Reshaping a nanobody against a Dyella DsbC/G domain protein

The surface this binder covers is an exposed stretch of beta strand, along with neighbouring helices and loops that carry aromatic and charged side chains. It belongs to a disulphide bond isomerase DsbC/G N-terminal domain-containing protein from Dyella, and the binder is a 114-residue nanobody. All structures and outcomes here are computer predictions, with no experimental confirmation.

Target sequence: MRRRNTMLHALTLFLAFSGAAAAASPTPCDGVDRHLTDSQKAQWAAPIAKQFGVAKVDVLQSFAYGHWRIVYAATHETDEVFLFYAGDPTTSRYVTLWGGAAMEDEEAEIRAWALKDAPGIPERLAACFAWHVSKHRDM

Starting binder: QVQLVESGGGLVQVGGSLRLSCVVSGSISDNSFMGWYRQAPGKRREMVADINSERGTVYAGSVKGRFTISRDNAKKTSYLQMNNVKPEDTGVYYCRLRQDDDYWGQGTQVTVSS

A model of the two together, with the target as the first chain:
């Protein structure tokens, strides 16, 4: 049975080499939603300021995974603070906070702290937070 | 039914130390925040420090490195250790407990004299 050896069309396949940008190294924050809109900043500022106990905050960053969210805020009276929410910042209260600096060698300790002090936080979000504060520094 | 009573205020010389205590009567929830605020004459009340847990703390920039907040859950007490005090630390110090509701003490006067 030689029917399957029909003509091979010698198609020279020109691979279009799209310039693949060098992929950035994976981080523990891969899959964490860092999107933050001006509308969210405006909506969250007053409820957060009231709960925290300062006159006003500026919402600087958001780290979301599942229904959890960490909000990074400037308070203008204290160190900038990470506020941990098991829900929407406008309708729930933060369950713990982190203020001040973190050293590069504290990543594992900070991850363990987040898992303990924010019970139910996804491991991805705790890992992202610990990596962010110890490796990226709050800028 | 939840009440906060500050103690330990008074007169202290510049460069000196003072320890404030805040005792909670009534129930404290497992996940609560204890804080210290201060108000100088003619100024608004400002946060000094807040604590949820040993590593879950935040400080005002003006007191960082000089003041330490801590809590003893068995005694339902927060502490503010004030070291190397300055004239600008003068004011009424209020403790705060935040849990289901928001509770404030009546305040204790701290006066820093030269």
């Amino acid at each position: 049975m030689r029917r399957r050896n029909t003509m091979l069309h010698a198609l020279t396949l020109f691979l279009a080499f799209s310039g693949a940008a060098a992929a950035a190294s994976p981080t523990p924050c891969d899959g964490v939603d860092r999107h933050l809109t001006d509308s969210q900043k405006a909506q969250w500022a007053a409820p957060i300021a009231k709960q925290f106990g300062v006159a006003k905050v500026d919402v600087l960053q958001s780290f979301a995974y599942g229904h959890w969210r960490i909000v990074y805020a400037a308070t203008h009276e204290t160190d900038e603070v990470f506020l941990f929410y098991a829900g929407d910042p406008t309708t729930s209260r933060y369950v713990t906070l982190w203020g001040g600096a973190a050293m590069e060698d504290e990543e594992a300790e900070i991850r363990a702290w987040a898992l303990k002090d924010a019970p139910g936080i996804p491991e991805r979000l705790a890992a992202c937070f610990a990596w962010h504060v110890s490796k990226h520094r709050d800028m | 039914q939840v009440q906060l009573v500050e103690s330990g205020g008074g007169l202290v010389q510049v460069g000196g130390s003072l320890r404030l205590s805040c005792v909670v009567s009534g129930s404290i929830s497992d996940n609560s925040f204890m804080g210290w605020y201060r108000q100088a004459p003619g100024k608004r009340r400002e946060m000094v420090a807040d604590i949820n847990s040993e590593r879950g703390t935040v400080y005002a920039g003006s007191v960082k490195g000089r003041f330490t907040i801590s809590r003893d859950n068995a005694k339902k007490t927060s502490y503010l250790q004030m070291n190397n005090v300055k004239p600008e630390d003068t004011g009424v110090y209020y403790c705060r407990l935040r849990q289901d509701d928001d509770y404030w003490g009546q305040g204790t006067q701290v006066t820093v004299s030269s």

Numbering runs sequentially along each chain and follows no antibody scheme. Each candidate makes one or two changes to the template, meaning the best binder so far, and is compared with it.

1. Q: Binder Tyr59, in CDR2, forms a backbone-to-backbone hydrogen bond with target Asp79. Would Y59D strengthen the predicted grip? A: No, it stays roughly where it was, and the template stands. Asp59 keeps the bond, which probably explains the tolerance, since a backbone contact needs no particular side chain.

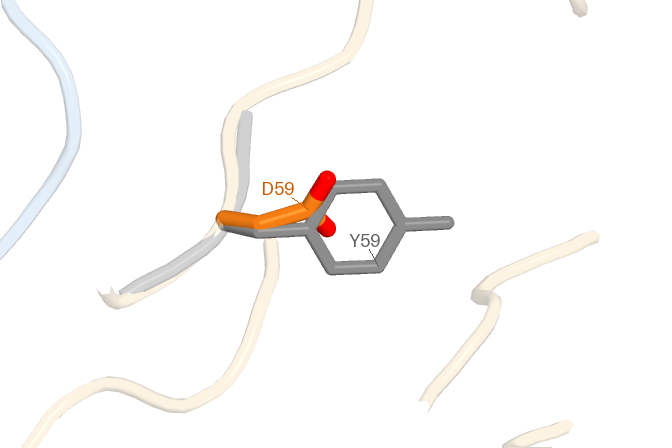
Y59D, with no target residue near enough to draw; in close-ups the old side chain is gray, the new one orange and target residues blue. Dashes in these pictures mark polar contacts in a single prediction; the text goes by what most predictions agree on, which may be fewer bonds.

2. Q: Binder Arg55, in CDR2, lies against target Trp98 and Trp113 and forms salt bridges with Glu106 and Glu109. Which way does predicted affinity move with R55G? A: Sharply downward, so the change is dropped. The candidate has no reliable placement on the target. Arginine can both stack on aromatic rings and pair with acids, and glycine presumably forfeits both roles.

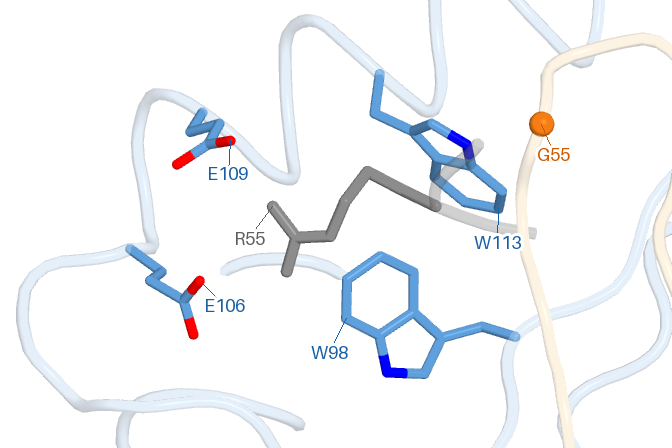
R55G laid onto the template's pose, with target Trp98, Glu106, Glu109 and Trp113.

3. Q: Binder Arg98, in CDR3, hydrogen-bonds to the target's Gln51 backbone and to Tyr94, rests on that tyrosine, and sits near the like-charged Arg93. Were the binder to carry R98K, how would it fare in prediction? A: Far worse than the template, which stays. Lys98 only grazes target Gln51 and Arg93, and binder Arg44 and Arg55 lose their salt bridges to target Glu77 and Glu109. The charge is unchanged, so arginine's flat, hydrogen-bonding tip seems to be what matters.

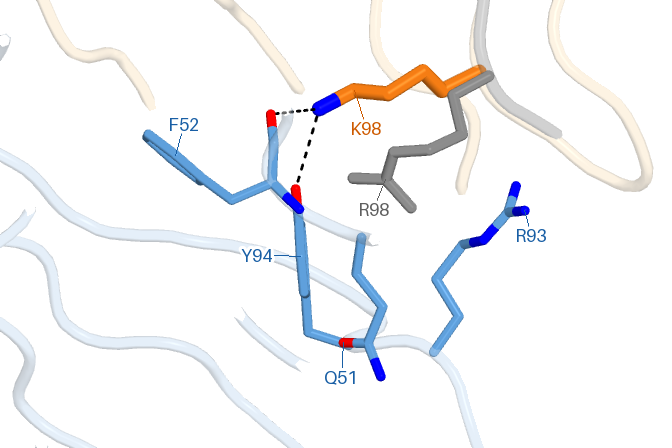
R98K with target Gln51, Phe52, Arg93 and Tyr94.

4. Q: Binder Phe33, in CDR1, covers target Tyr94, Val95, Thr96 and Leu97, while binder Tyr59 bonds to the target's Asp79 backbone. Does the candidate with F33Y and Y59N retain less predicted affinity than the template? A: Yes, far less, and both changes are dropped. No dependable pose emerges. An added hydroxyl may fit poorly against the strand, but neither change is tested alone.

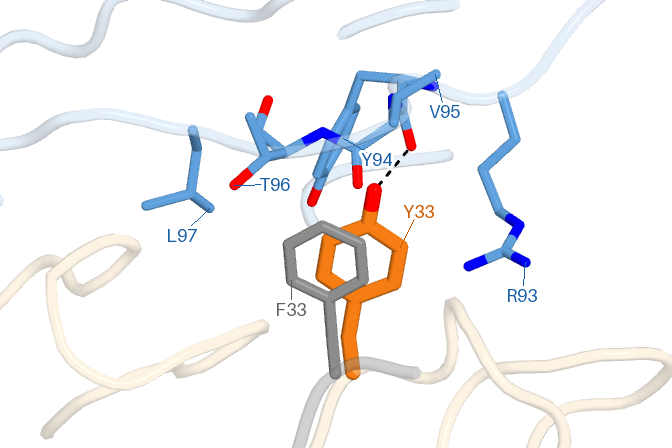
F33Y with target Arg93, Tyr94, Val95, Thr96 and Leu97.

5. Q: Binder Gly56, in CDR2, only brushes target Leu97 and Trp113. Would G56Y strengthen the predicted grip? A: No, it weakens it greatly, and the template stands. The binder finds no convincing position, which suggests there is too little room here for a large ring.

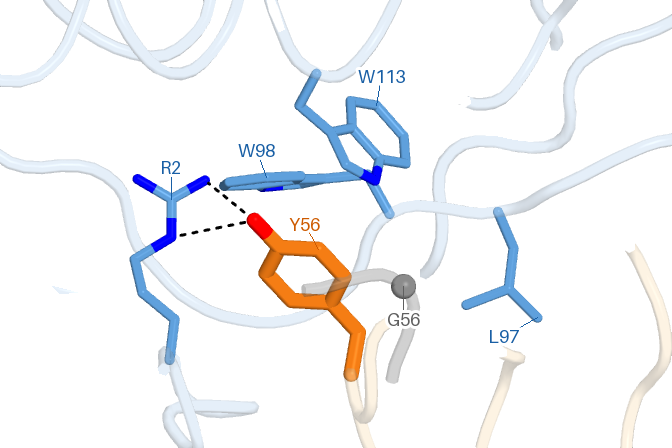
G56Y with target Leu97, Trp98 and Trp113.

6. Q: Binder Phe33 lies along target Tyr94 to Leu97, and binder Gly56 makes glancing contact with target Leu97 and Trp113. Which way does predicted affinity move with F33Y and G56T? A: Steeply downward, so neither is kept. The pose is again uncertain. F33Y is shared with candidate 4 and becomes a suspect, but this pair cannot tell us how threonine alone would fare.

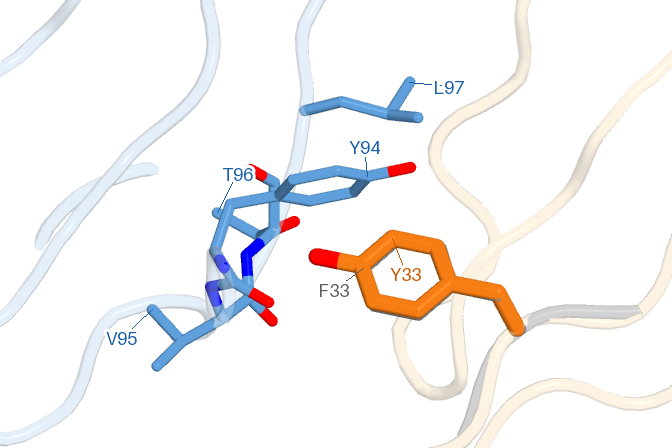
F33Y laid onto the template's pose, with target Tyr94, Val95, Thr96 and Leu97.

7. Q: Binder Asn31, in CDR1, just reaches target Val95, and binder Tyr59 has its backbone bond to target Asp79. Were the binder to carry N31R and Y59F, how would it fare in prediction? A: Better, and this candidate becomes the template. Arg31 still only skims target Val95, and Phe59 keeps the backbone bond. The contacts do not explain the gain, and neither change can claim it alone.

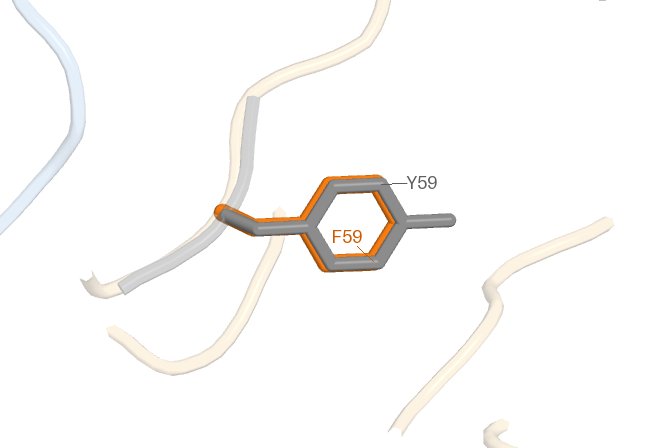
Y59F, with no target residue near enough to draw.

8. Q: In this template, binder Gly56 lightly touches target Thr96, Leu97 and Trp113. Does the G56S candidate retain less predicted affinity? A: No, it holds more, and G56S is carried forward. Ser56 hydrogen-bonds to target Thr96 and the Leu97 backbone, although binder Ser53 loses its bond to target Trp113. Serine appears small enough to fit where tyrosine does not, while giving the strand a polar partner.

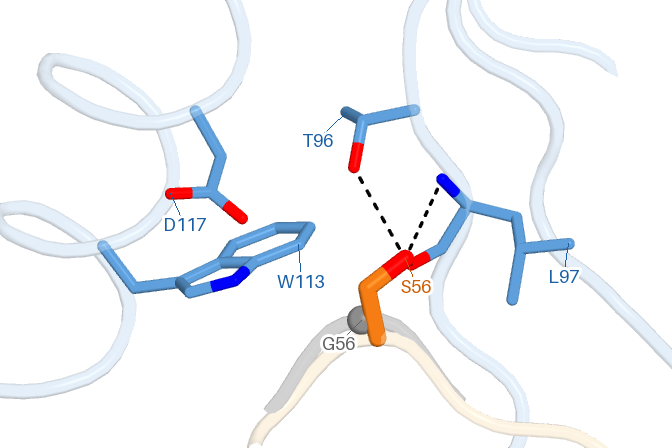
G56S with target Thr96, Leu97, Trp113 and Asp117.

9. Q: Binder Ser56 bonds to target Thr96 and Leu97, and binder Phe59 holds target Asp79 through its backbone. Would S56W with F59R strengthen the predicted grip? A: No, it weakens it greatly, and both are dropped. Arg59 keeps the backbone bonds. Trp56 gives up serine's bonds and settles against target Trp98, Glu109, Ile110 and Trp113, while binder Arg55 loses its packing on those target tryptophans. The new ring may be displacing Arg55, though F59R could contribute too.

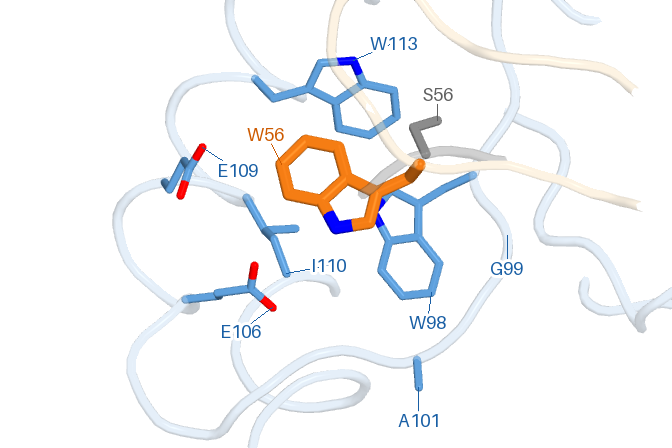
S56W, with the template laid onto the new pose, near target Trp98, Glu109, Ile110 and Trp113.

10. Q: Binder Ser53, in CDR2, hydrogen-bonds to target Asp117, and the backbone of binder Phe59 bonds to target Asp79. Which way does predicted affinity move with S53Q and F59K? A: Far downward, leaving the template in place. Gln53 finds no consistent partner, and Lys59 merely brushes target Thr78 and Asp79. Losing attachments at both ends of this stretch probably loosens CDR2, but the blame cannot be divided.

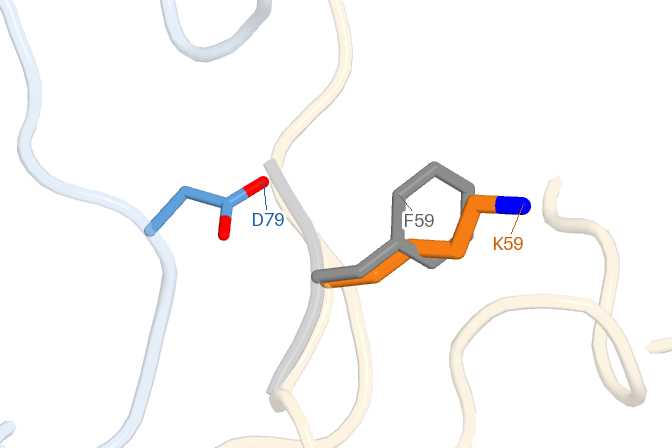
F59K with target Asp79.

11. Q: Binder Phe33 rests on target Tyr94 to Leu97. Were the binder to carry F33W, how would it fare in prediction? A: Much worse than the template, so phenylalanine stays. Trp33 hydrogen-bonds to target Thr96 and touches Leu97, but the binder shifts. Its framework residues Tyr37 and Arg44 lose their hold on target Phe52, Gly53 and Glu77. The larger ring seems to fit only at the expense of contacts elsewhere.

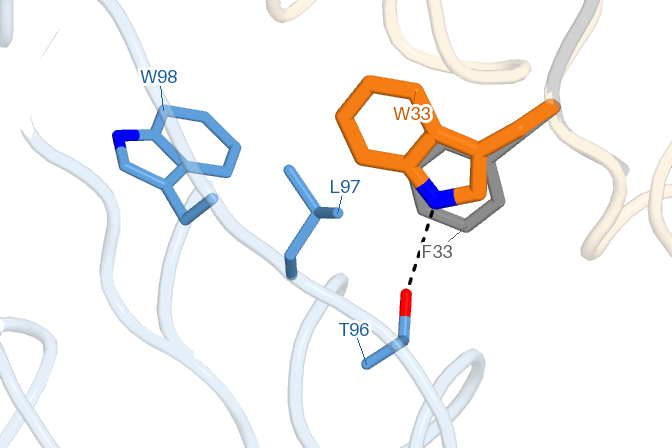
F33W, with the template laid onto the new pose, near target Thr96, Leu97 and Trp98.

12. Q: Binder Asn52, in CDR2, hydrogen-bonds to target Thr96. Does the N52K candidate retain less predicted affinity than the template? A: No, it holds more and becomes the new template. Lys52 lies along target Val95 and Thr96, then meets Asp117 with a salt bridge and a hydrogen bond to its backbone. The longer side chain probably helps by spanning from the target's strand to its helix.

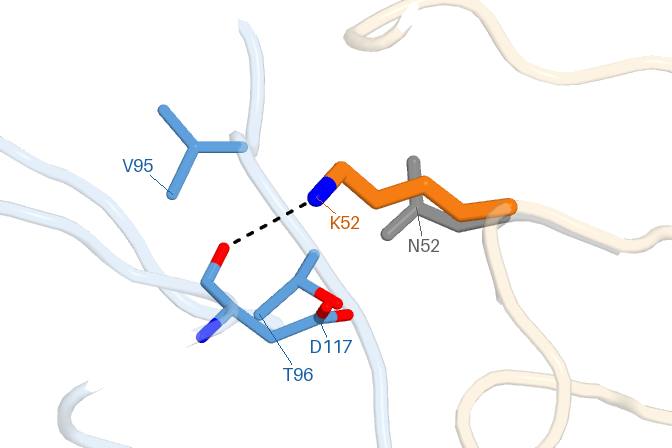
N52K with target Val95, Thr96 and Asp117.

13. Q: Binder Thr57, in CDR2, only skims target Leu97 and Gly99. Would T57W strengthen the predicted grip? A: No, it stays about the same, and the change is not kept. Trp57 grazes the same target residues plus Gly100. The side chain probably points mostly away from the interface, where bulk matters little.

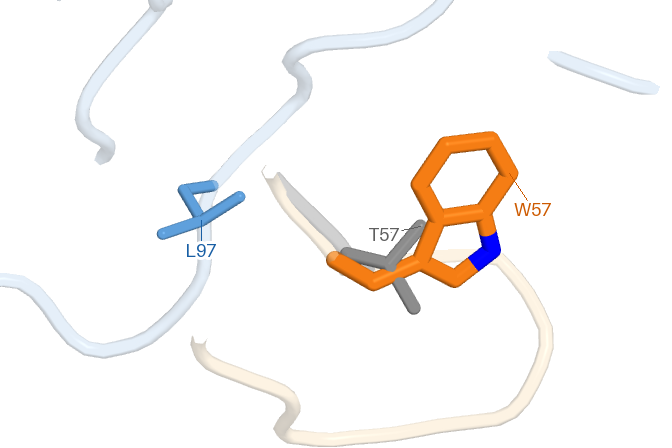
T57W with target Leu97.

14. Q: Binder Arg55 engages target Trp98, Trp113, Glu106 and Glu109, while binder Val58, also in CDR2, nestles among target Phe52, Thr78, Leu97 and Gly99. Which way does predicted affinity move with R55K and V58Y? A: Sharply downward, and both are dropped. Lys55 keeps target Glu109 and Trp113 but loses Glu106 and Trp98. Tyr58 adds hydrogen bonds to target Thr78 and the Asp79 backbone, while binder Arg44 loses target Glu77. Lysine may be a poor substitute, or tyrosine too large; either way, new bonds do not guarantee a gain.

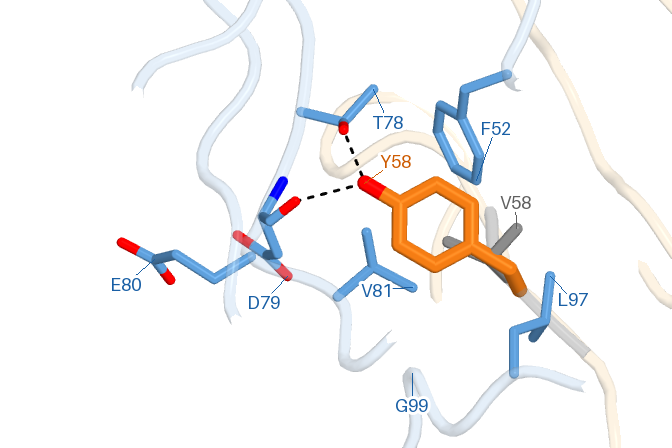
V58Y with target Phe52, Thr78, Asp79, Val81 and Leu97.

15. Q: Binder Ser56 bonds to target Thr96 and Leu97, and binder Arg96, in CDR3, bonds to the backbone of target Gln51 and Phe52. Were the binder to carry S56F and R96W, how would it fare in prediction? A: Far worse, so the template stands. No trustworthy pose results. Both changes replace a hydrogen-bonding side chain with a bulky ring, and either could be responsible.

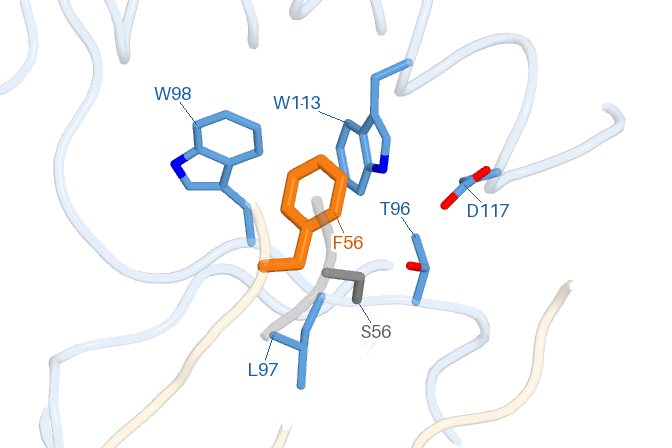
S56F with target Thr96, Leu97, Trp98, Trp113 and Asp117.

16. Q: Binder Lys52 runs along target Val95 and Thr96 to pair with Asp117. Does the K52R candidate retain less predicted affinity than the template? A: No, it retains about the same, and lysine stays. Arg52 touches target Thr96 and bonds to the backbone of Val95 and Asp117, without the salt bridge. Reach and hydrogen bonding may therefore matter more than that particular charge pair.

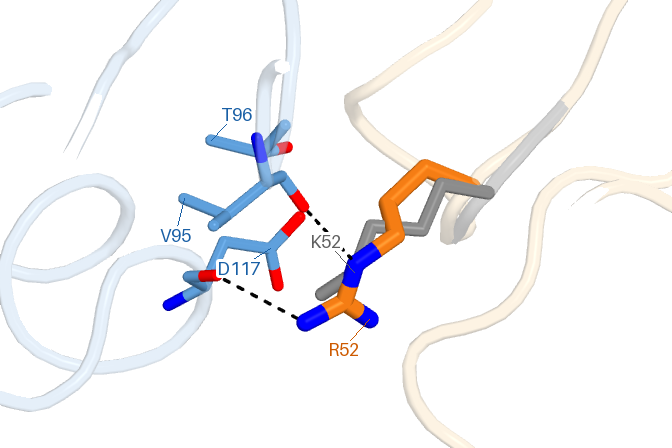
K52R with target Val95, Thr96 and Asp117.

17. Q: Binder Thr57 has only light contact with target Leu97 and Gly99. Would T57N strengthen the predicted grip? A: No, it hardly moves, and threonine stays. Asn57 makes the same faint contacts. Together with T57W, this suggests the side chain contributes little.

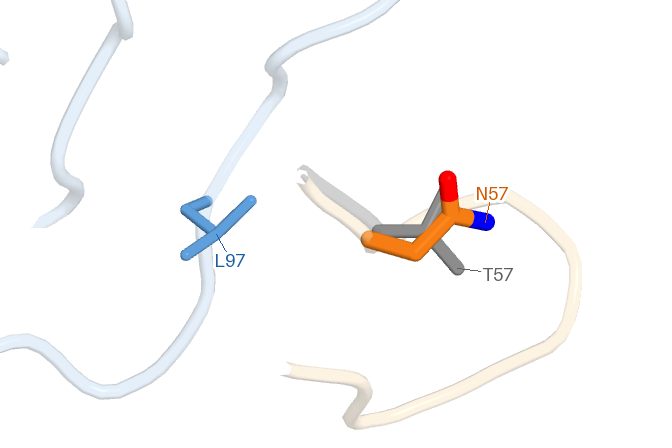
T57N with target Leu97.

18. Q: Binder Ser56 hydrogen-bonds to target Thr96 and the Leu97 backbone. Which way does predicted affinity move with S56R? A: Steeply downward, so serine stays. Arg56 loses those bonds and lies against target Trp98 and Trp113, which binder Arg55 no longer packs against. As with tryptophan here, a large side chain appears to take its neighbour's place.

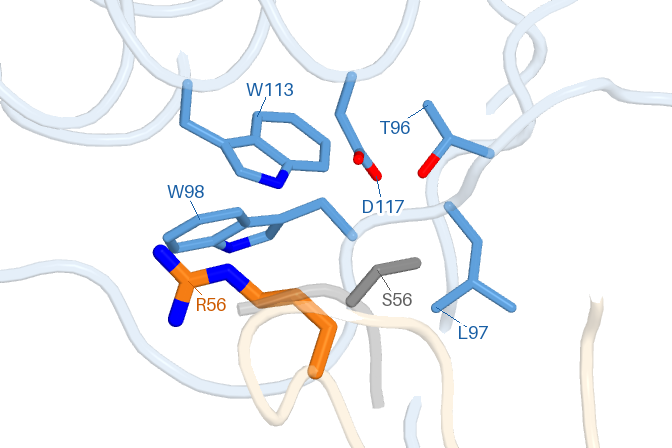
S56R with target Thr96, Leu97, Trp98, Trp113 and Asp117.

The best design is candidate 12, carrying N31R, N52K, G56S and Y59F. It is predicted to bind far better than the starting binder, with a confidently modelled interface.

Final binder: QVQLVESGGGLVQVGGSLRLSCVVSGSISDRSFMGWYRQAPGKRREMVADIKSERSTVFAGSVKGRFTISRDNAKKTSYLQMNNVKPEDTGVYYCRLRQDDDYWGQGTQVTVSS

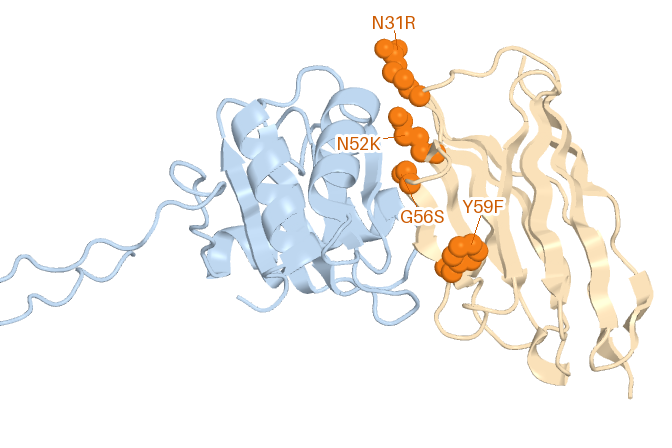
The whole final complex, with the target pale blue, the binder pale orange and side chains that differ from the start as orange spheres.

What does this target want from a binder? Along its strand from Tyr94 to Leu97, the predictions favor phenylalanine at binder position 33, a small hydrogen-bonding serine at 56, and a long lysine or arginine at 52 that reaches target Asp117. They favor arginine at binder 55, where the target offers tryptophans beside glutamates, and at binder 98, against target Tyr94.

The modelled interface also rests on binder Ser53, Val58 and Arg96, which are changed only in pairs, and on unchanged framework contacts: Tyr37 and Met47 with target Phe52, Arg44 with target Glu77, and Lys64 with target Asp79. Binder 57 tolerates varied side chains, and 59 works mainly through its backbone. Arg31 and Phe59 are favored together for reasons that remain unclear.

The predictions argue against enlarging the ring at binder 33, putting bulk at 56, stripping the side chain from 55, or treating lysine as equal to arginine at 98. They favor new contacts that leave the main existing ones in place.